Student: The target is a protein-tyrosine-phosphatase from Notothenioidei: MLQLCQVTRSLFISNCRSACSEELLQRENITFVINVSKKQPFPADVQRWQTLRIPVYDDPNEDLLSHFDRSADSIQQEALRGGRSLVYCKNGRSRSATICIAYLMKHREMKLFEAKLVRNI

The starting design is a 79-residue minibinder: MSEEEREKLRRELAELLLKLLKGPKGNFSAEELLEDIKEIMKKGEFTRDDLYMAFKEAYKELKEMGLKPNFNFPFSFSQ

Folding the sequences together gives this model.
């Protein structure tokens, strides 16, 4: 099943297969795409999106930590100007999830809104 | 609060966050993590900077153990 998981009003997470569905990205009004992988592709018509690649393998030895500030700030800036961001890696469980959590720790209060938006539906 | 006292609080927070990040084997709900963090934030005079700095330290320590976080965000259709 192809789908984007909504983390906040303006932030989504997915695996790579879902992120490469241009129709799904257009339907969800995605404006900024963060690809947290070394080898996974961007959507085919990449010129439609603002993009950022964080080129790391899914391995504890990779330096994901050094990317926390830039990625979290980029997600926040996009949200403030009315855009909607998608963060993905191959499986959508570790690299992309870690970036999303870093953003939440840096920029979002743990309000009832935020907890409700990430709950199981 | 002195800088030494605040630094001690950050280390305590990082230790709690590390425990949450390690978790039991299997997929964790991001909702459970955020609720646990919310409860921790209610207990003290932590700033958002304290939280983020502690999170980075906890992540660094997790890496040093050869581990990585594995979270499930629930998949849902957008409205």
């Amino acid at each position: 099943m192809l789908q984007l998981c909504q983390v906040t009003r303006s932030l989504f997470i997915s695996n790579c297969r879902s992120a490469c569905s241009e129709e799904l990205l257009q339907r969800e009004n995605i404006t900024f795409v963060i690809n947290v992988s070394k080898k996974q592709p961007f959507p085919a018509d990449v010129q439609r999106w603002q993009t950022l690649r964080i080129p790391v393998y899914d391995d504890p030895n990779e330096d994901l930590l050094s990317h926390f500030d830039r990625s979290a700030d980029s997600i926040q800036q996009e949200a403030l100007r009315g855009g909607r961001s998608l963060v993905y890696c191959k499986n959508g469980r570790s690299r992309s999830a870690t970036i999303c959590i870093a953003y939440l720790m840096k920029h979002r209060e743990m309000k009832l809104f935020e907890a409700k938006l990430v709950r199981n539906i | 609060m002195s800088e030494e006292e605040r630094e001690k609080l950050r280390r305590e927070l990082a230790e709690l966050l590390l425990k949450l990040l390690k978790g039991p084997k299997g997929n964790f709900s991001a909702e459970e993590l955020l609720e646990d963090i919310k409860e921790i934030m209610k207990k003290g005079e932590f700033t958002r900077d304290d939280l983020y700095m502690a999170f980075k330290e906890a992540y660094k320590e997790l890496k040093e153990m050869g581990l990585k976080p594995n979270f499930n965000f629930p998949f849902s259709f957008s409205q």

Where do they meet?

Tutor: The binder's third helix lays Y52, F55 and Y59 across a largely hydrophobic target patch that includes L65, F68, I101, A102 and M105. Its second helix reaches target M110 and V118, and its tail loop runs past target D58 and S94. Every structure and effect on binding here comes from computation, not experiment.

Student: How does the first trial, L33Y with F55K, affect affinity?

Tutor: Predicted affinity drops sharply, and the variant has no reliable pose. Binder F55 sits against target F68, I101, A102 and M105, whereas L33 has no stable contact. Burying a charge there is the likely problem, though the mutations are not separated.

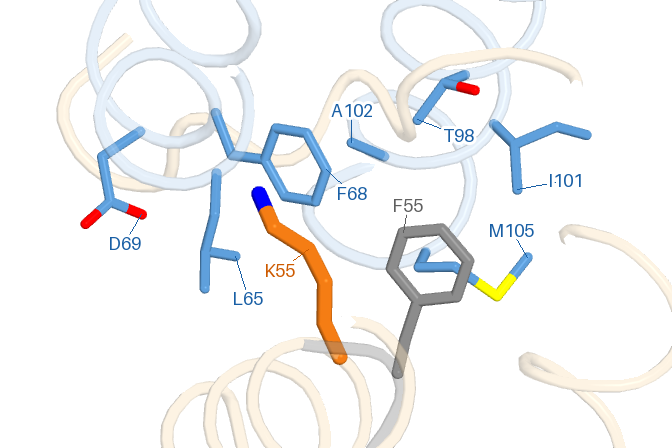
F55K laid onto the earlier pose, with the old side chain gray, the new one orange, and target residues including F68, I101 and M105 blue. Only one of the repeated predictions is pictured each time, with dashes for its possible hydrogen bonds; some don't hold up in repeat predictions, and the text doesn't count them.

Student: Were the starting design to carry Y52I and S76L, how would it fare?

Tutor: Likely far worse, with no dependable placement. Binder Y52 hydrogen-bonds to target D69 and lies against A102, M105 and K106, while binder S76 only grazes target C5. Isoleucine cannot make those hydrogen bonds, which may explain the pair's result.

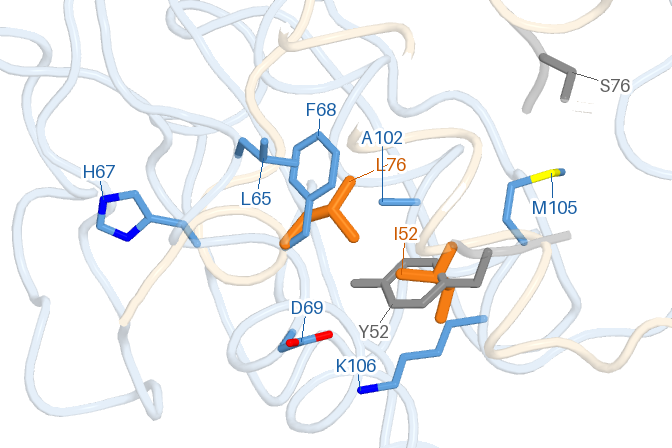
Y52I and S76L laid onto the earlier pose, with target D69, A102, M105 and K106.

Student: Is binding enhanced by K56Y?

Tutor: No, it is predicted to be greatly diminished, and the pose is uncertain. In the third helix, K56 rests on target L65 and F68 and forms a salt bridge with D69. A bulky, neutral ring probably suits that acidic edge poorly.

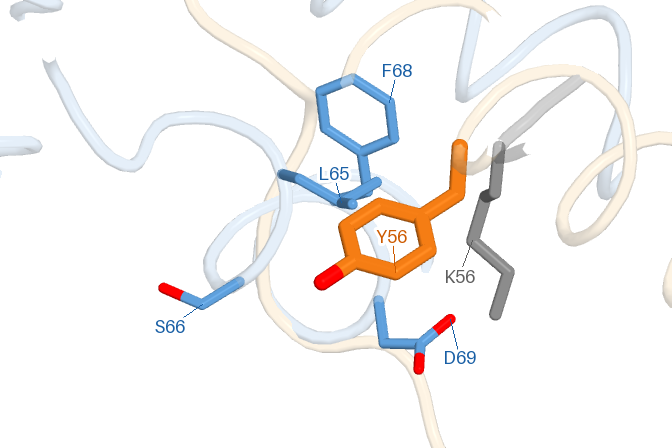
K56Y laid onto the earlier pose, near target L65, F68 and D69.

Student: Does R48Y make a better, worse or equivalent binder?

Tutor: A far worse one, by prediction. R48, also in the third helix, lies along target K106 and H107 and hydrogen-bonds to the R108 backbone. Tyrosine may lack the necessary reach and flexibility, but there is no trustworthy pose to check.

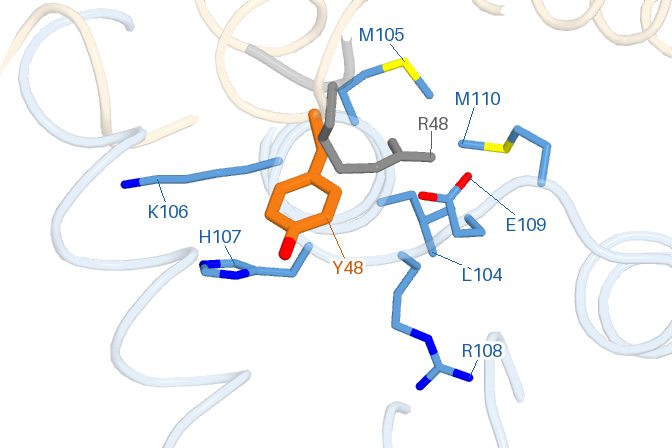
R48Y laid onto the earlier pose, near target K106, H107 and R108.

Student: With A30Q and L67M, does the binder become more or less sticky?

Tutor: Stickier in the model, making this the best design so far. Q30 in the second helix newly brushes target L117, and M67 in the loop skims target P60 as leucine does. Binder R48 also gains contact with target M105. These small changes do not clearly explain the gain, and both mutations carry forward.

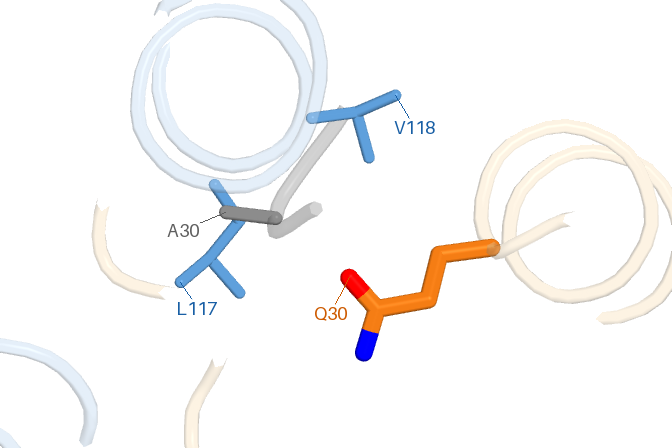
A30Q near target L117 and V118, with the old binder laid onto the new pose.

Student: What do F55L and K63I do to that design's affinity?

Tutor: Predicted affinity decreases. In the third helix, L55 keeps target I101, A102 and M105 but loses F68, while I63 touches target P60 as lysine does. Contacts with target F113, E114 and V118 also disappear. Losing the aromatic pairing may matter, though K63I could contribute.

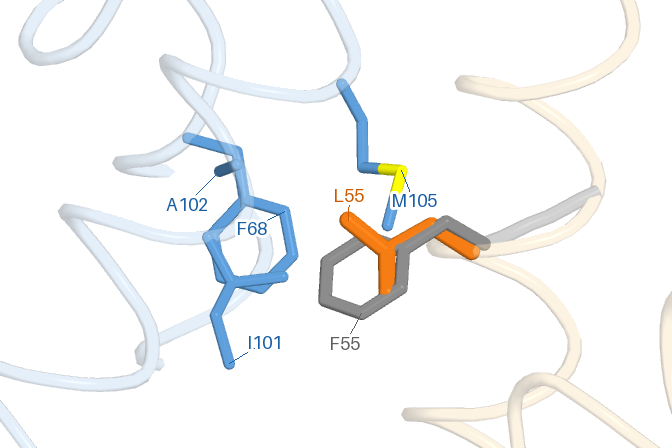
F55L among target F68, I101, A102 and M105.

Student: How would G26S with F73K fare?

Tutor: Likely on par with the best design so far, so neither is kept. Loop position 26 has no stable contact either way. Binder F73 touches a hydrophobic cluster including target V7, A97 and I101, whereas K73 pairs backbones with target I121. Binder F75 picks up target A97, perhaps compensating.

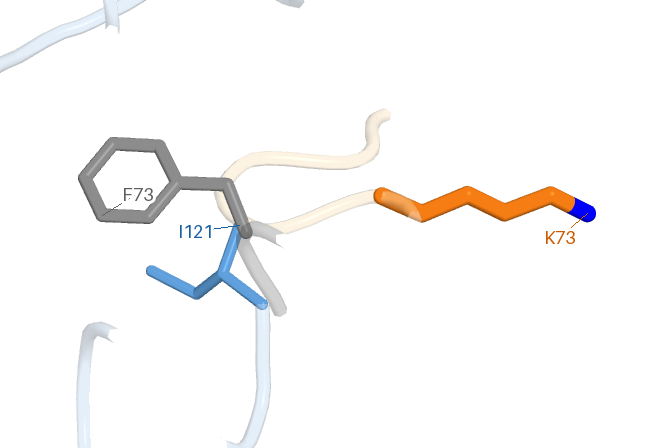
F73K beside target I121, with the old binder laid onto the new pose.

Student: Do P69H and F77M enhance binding?

Tutor: No, predicted binding is diminished. In the tail, H69 keeps a hydrogen bond to target S94 and adds one to T98, but binder F71 loses target A97 and T98. Binder position 77 trades target C5, S14 and N15 for Q3. The lost packing may outweigh the new contacts.

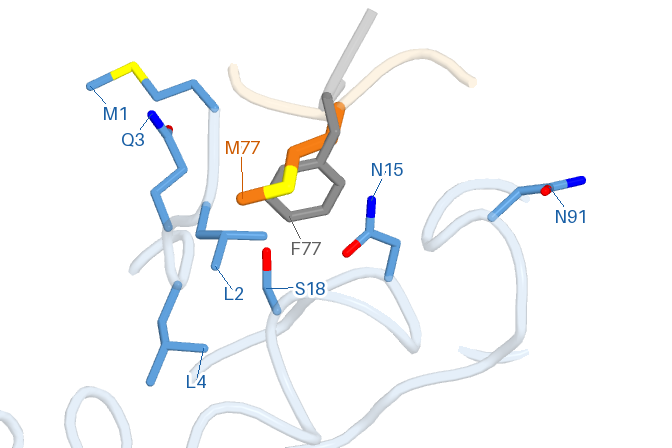
F77M near target Q3 and N15.

Student: Is Y52R better, worse or equivalent?

Tutor: Far worse, as modelled, with no reliable pose. This trial isolates binder position 52. Arginine might seem a good partner for target D69, but the site apparently favors tyrosine, which offers both a hydroxyl for D69 and a ring for A102 and M105.

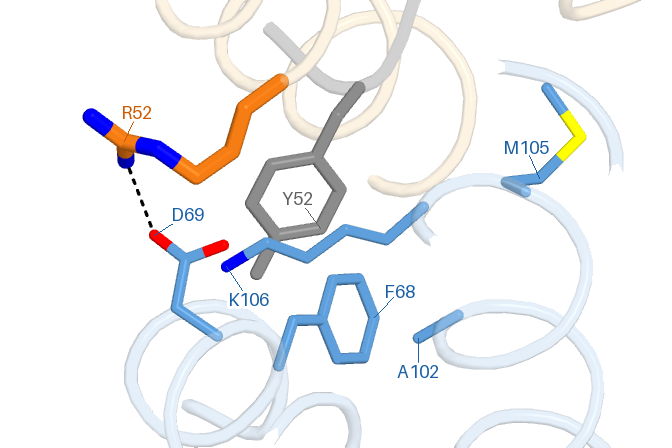
Y52R near target D69, A102, M105 and K106.

Student: Does S78F make the binder more or less sticky?

Tutor: Stickier, by prediction, and it becomes the best design so far. In the tail, S78 hydrogen-bonds to target R93, whereas F78 nestles among target L104, M105, R108 and M110, plausibly burying more nonpolar surface. The pose shifts, giving up contacts with target F113 and V118. Binder L17 and L21 now reach target M105 and I101, and binder K38 hydrogen-bonds to the target K111 backbone.

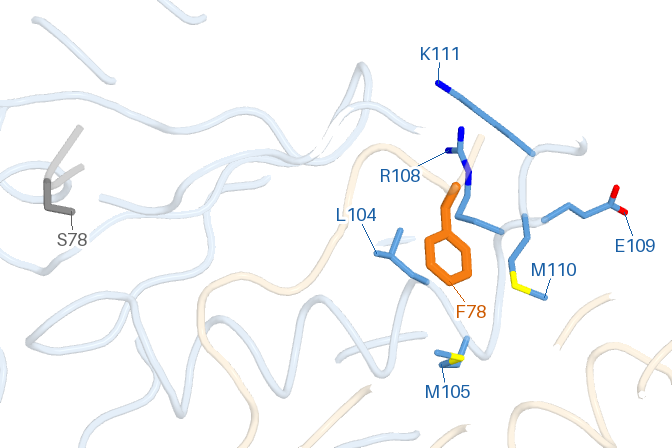
S78F among target L104, M105, R108 and M110, with the old binder laid onto the new pose.

Student: How does adding S76N affect affinity?

Tutor: It has no discernible predicted effect and is not kept. This tail residue hydrogen-bonds to target K111 through its own backbone, which either amino acid can supply.

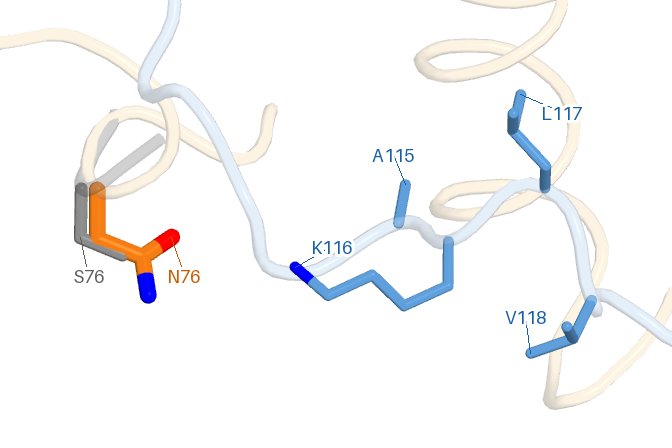
S76N with target A115, K116, L117 and V118.

Student: Were the binder to carry M41R, how would it fare?

Tutor: Likely worse than the best design so far. M41 in the second helix has no stable target contact, and R41 only grazes target E114. Yet the pose shifts: binder I37 and K38 leave target M110, and the K38 hydrogen bond breaks. The cost seems indirect.

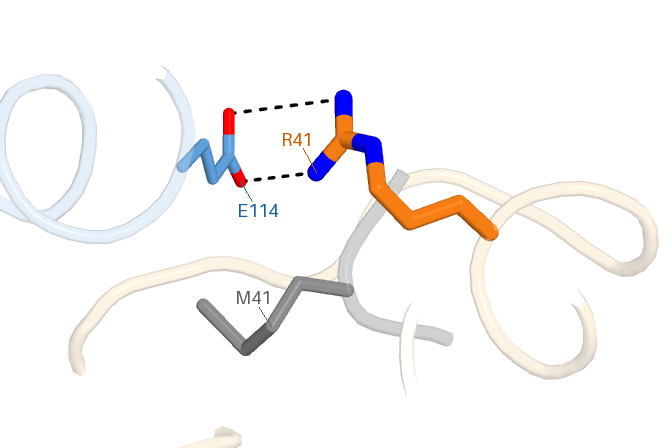
M41R near target E114, with the old binder laid onto the new pose.

Student: Is binding enhanced by Y59A with K68V?

Tutor: No, it is expected to diminish. In the third helix, Y59 covers target L65, F68 and T98, while alanine reaches only F68. In the loop, K68V trades a salt bridge with target D58 and contact with P60 for contact with S94. Either loss could matter.

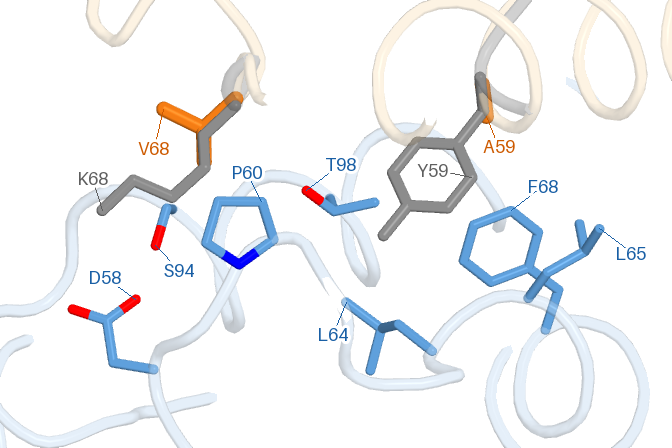
Y59A and K68V with target D58, L65, F68, S94 and T98.

Student: Is M41R with S76N better, worse or equivalent?

Tutor: Worse, as computed. The pose shifts, with R41 just reaching target M110 and N76 leaving target K111 to brush N120. Binder K38 again loses its hold. Since S76N alone is neutral, M41R is the likelier cause.

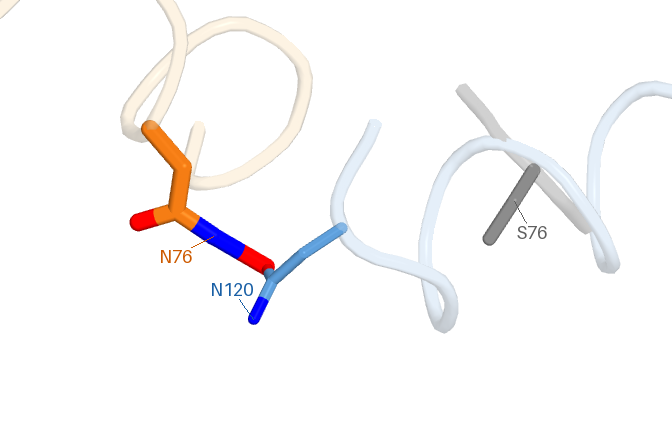
S76N near target N120, with the old binder laid onto the new pose.

Student: Does L34F change how sticky the binder is?

Tutor: No, it is predicted to be about equally sticky, so leucine stays. The ring gives this second-helix position fuller contact with target M110, but binder L21 loses target I101, and binder K63 loses its hydrogen bond to target E62. Gains and losses may cancel.

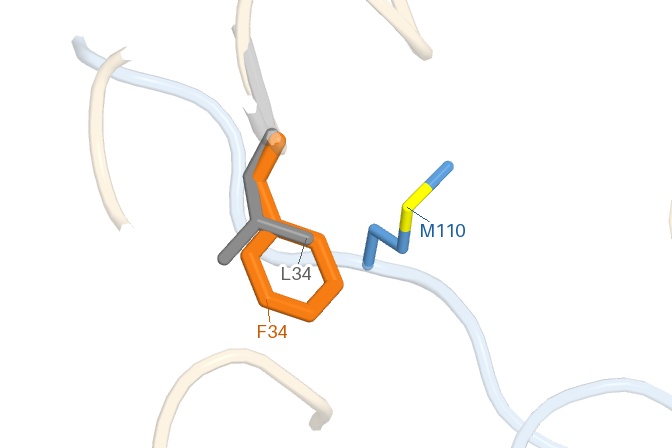
L34F beside target M110.

Student: What do M41R and K68V together do to affinity?

Tutor: Predicted affinity decreases. R41 now lies against target M110, and V68 touches target D58, D59 and P60 without lysine's salt bridge. The pose shifts, and binder L17, L21 and K38 lose packing that the new contacts apparently cannot replace.

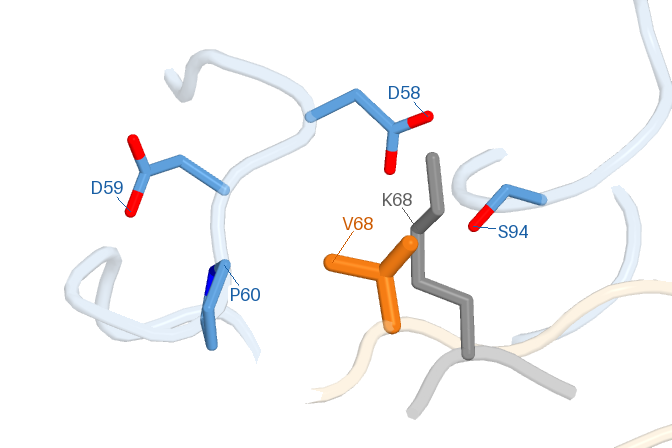
K68V near target D58, D59 and P60.

Student: How would M41R fare with N72S?

Tutor: Likely worse. R41 forms a salt bridge with target E114, while loop position 72 has no stable contact before or after. In the shifted pose, binder L21 and K38 lose their contacts, so a new salt bridge does not seem to be enough.

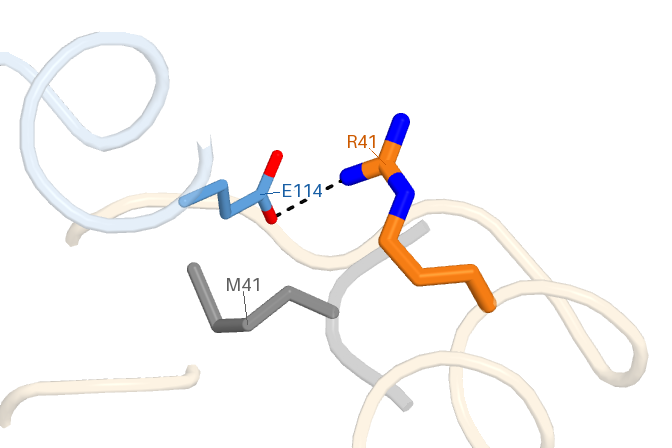
M41R beside target E114, with the old binder laid onto the new pose.

Student: Do I37M and M41R enhance binding?

Tutor: No, modelled binding is diminished. In the second helix, M37 extends from target M110 to F113 and E114, while R41 skims M110. The pose moves again, and the packing lost by binder L17, L21 and K38 probably outweighs that gain.

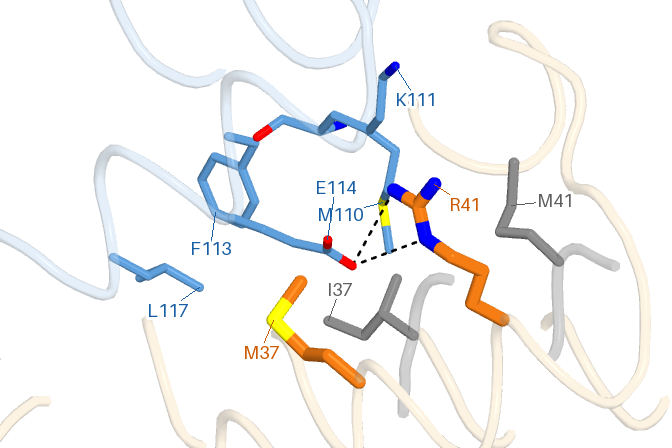
I37M and M41R near target M110, F113 and E114.

Student: Which design is best overall?

Tutor: The one carrying A30Q, L67M and S78F, which has a confidently modelled interface and is predicted to bind better than the start: MSEEEREKLRRELAELLLKLLKGPKGNFSQEELLEDIKEIMKKGEFTRDDLYMAFKEAYKELKEMGMKPNFNFPFSFFQ

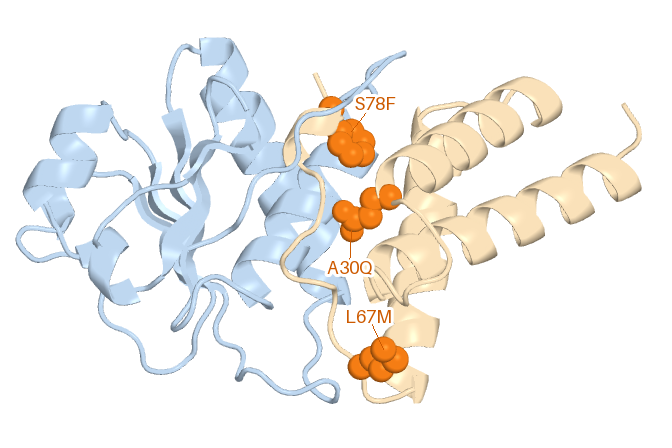
The final complex, with the target pale blue, the binder pale orange, and the side chains changed by A30Q, L67M and S78F as orange spheres.

Student: What does this target want from a binder?

Tutor: The predictions favor an aromatic face on the third helix: Y52 hydrogen-bonding to target D69, F55 spanning target F68 and M105, and Y59 covering target L65 and T98. Long, basic side chains flank it, with R48 near target E109, K56 along target L65 and F68, and loop residue K68 paired with target D58. The evidence for binder F55, Y59 and K68 comes only from paired mutations.

They also favor a large hydrophobic residue at binder position 78, against target L104, M105 and M110, in a pose supported by binder L17, L21 and K38 and by the tail's backbone hydrogen bonds. They disfavor replacing Y52, putting tyrosine at 48 or 56, and probably shrinking or charging the other central aromatics. Arginine at 41 is also best avoided, since every variant carrying it shifts the pose and is predicted to bind less well.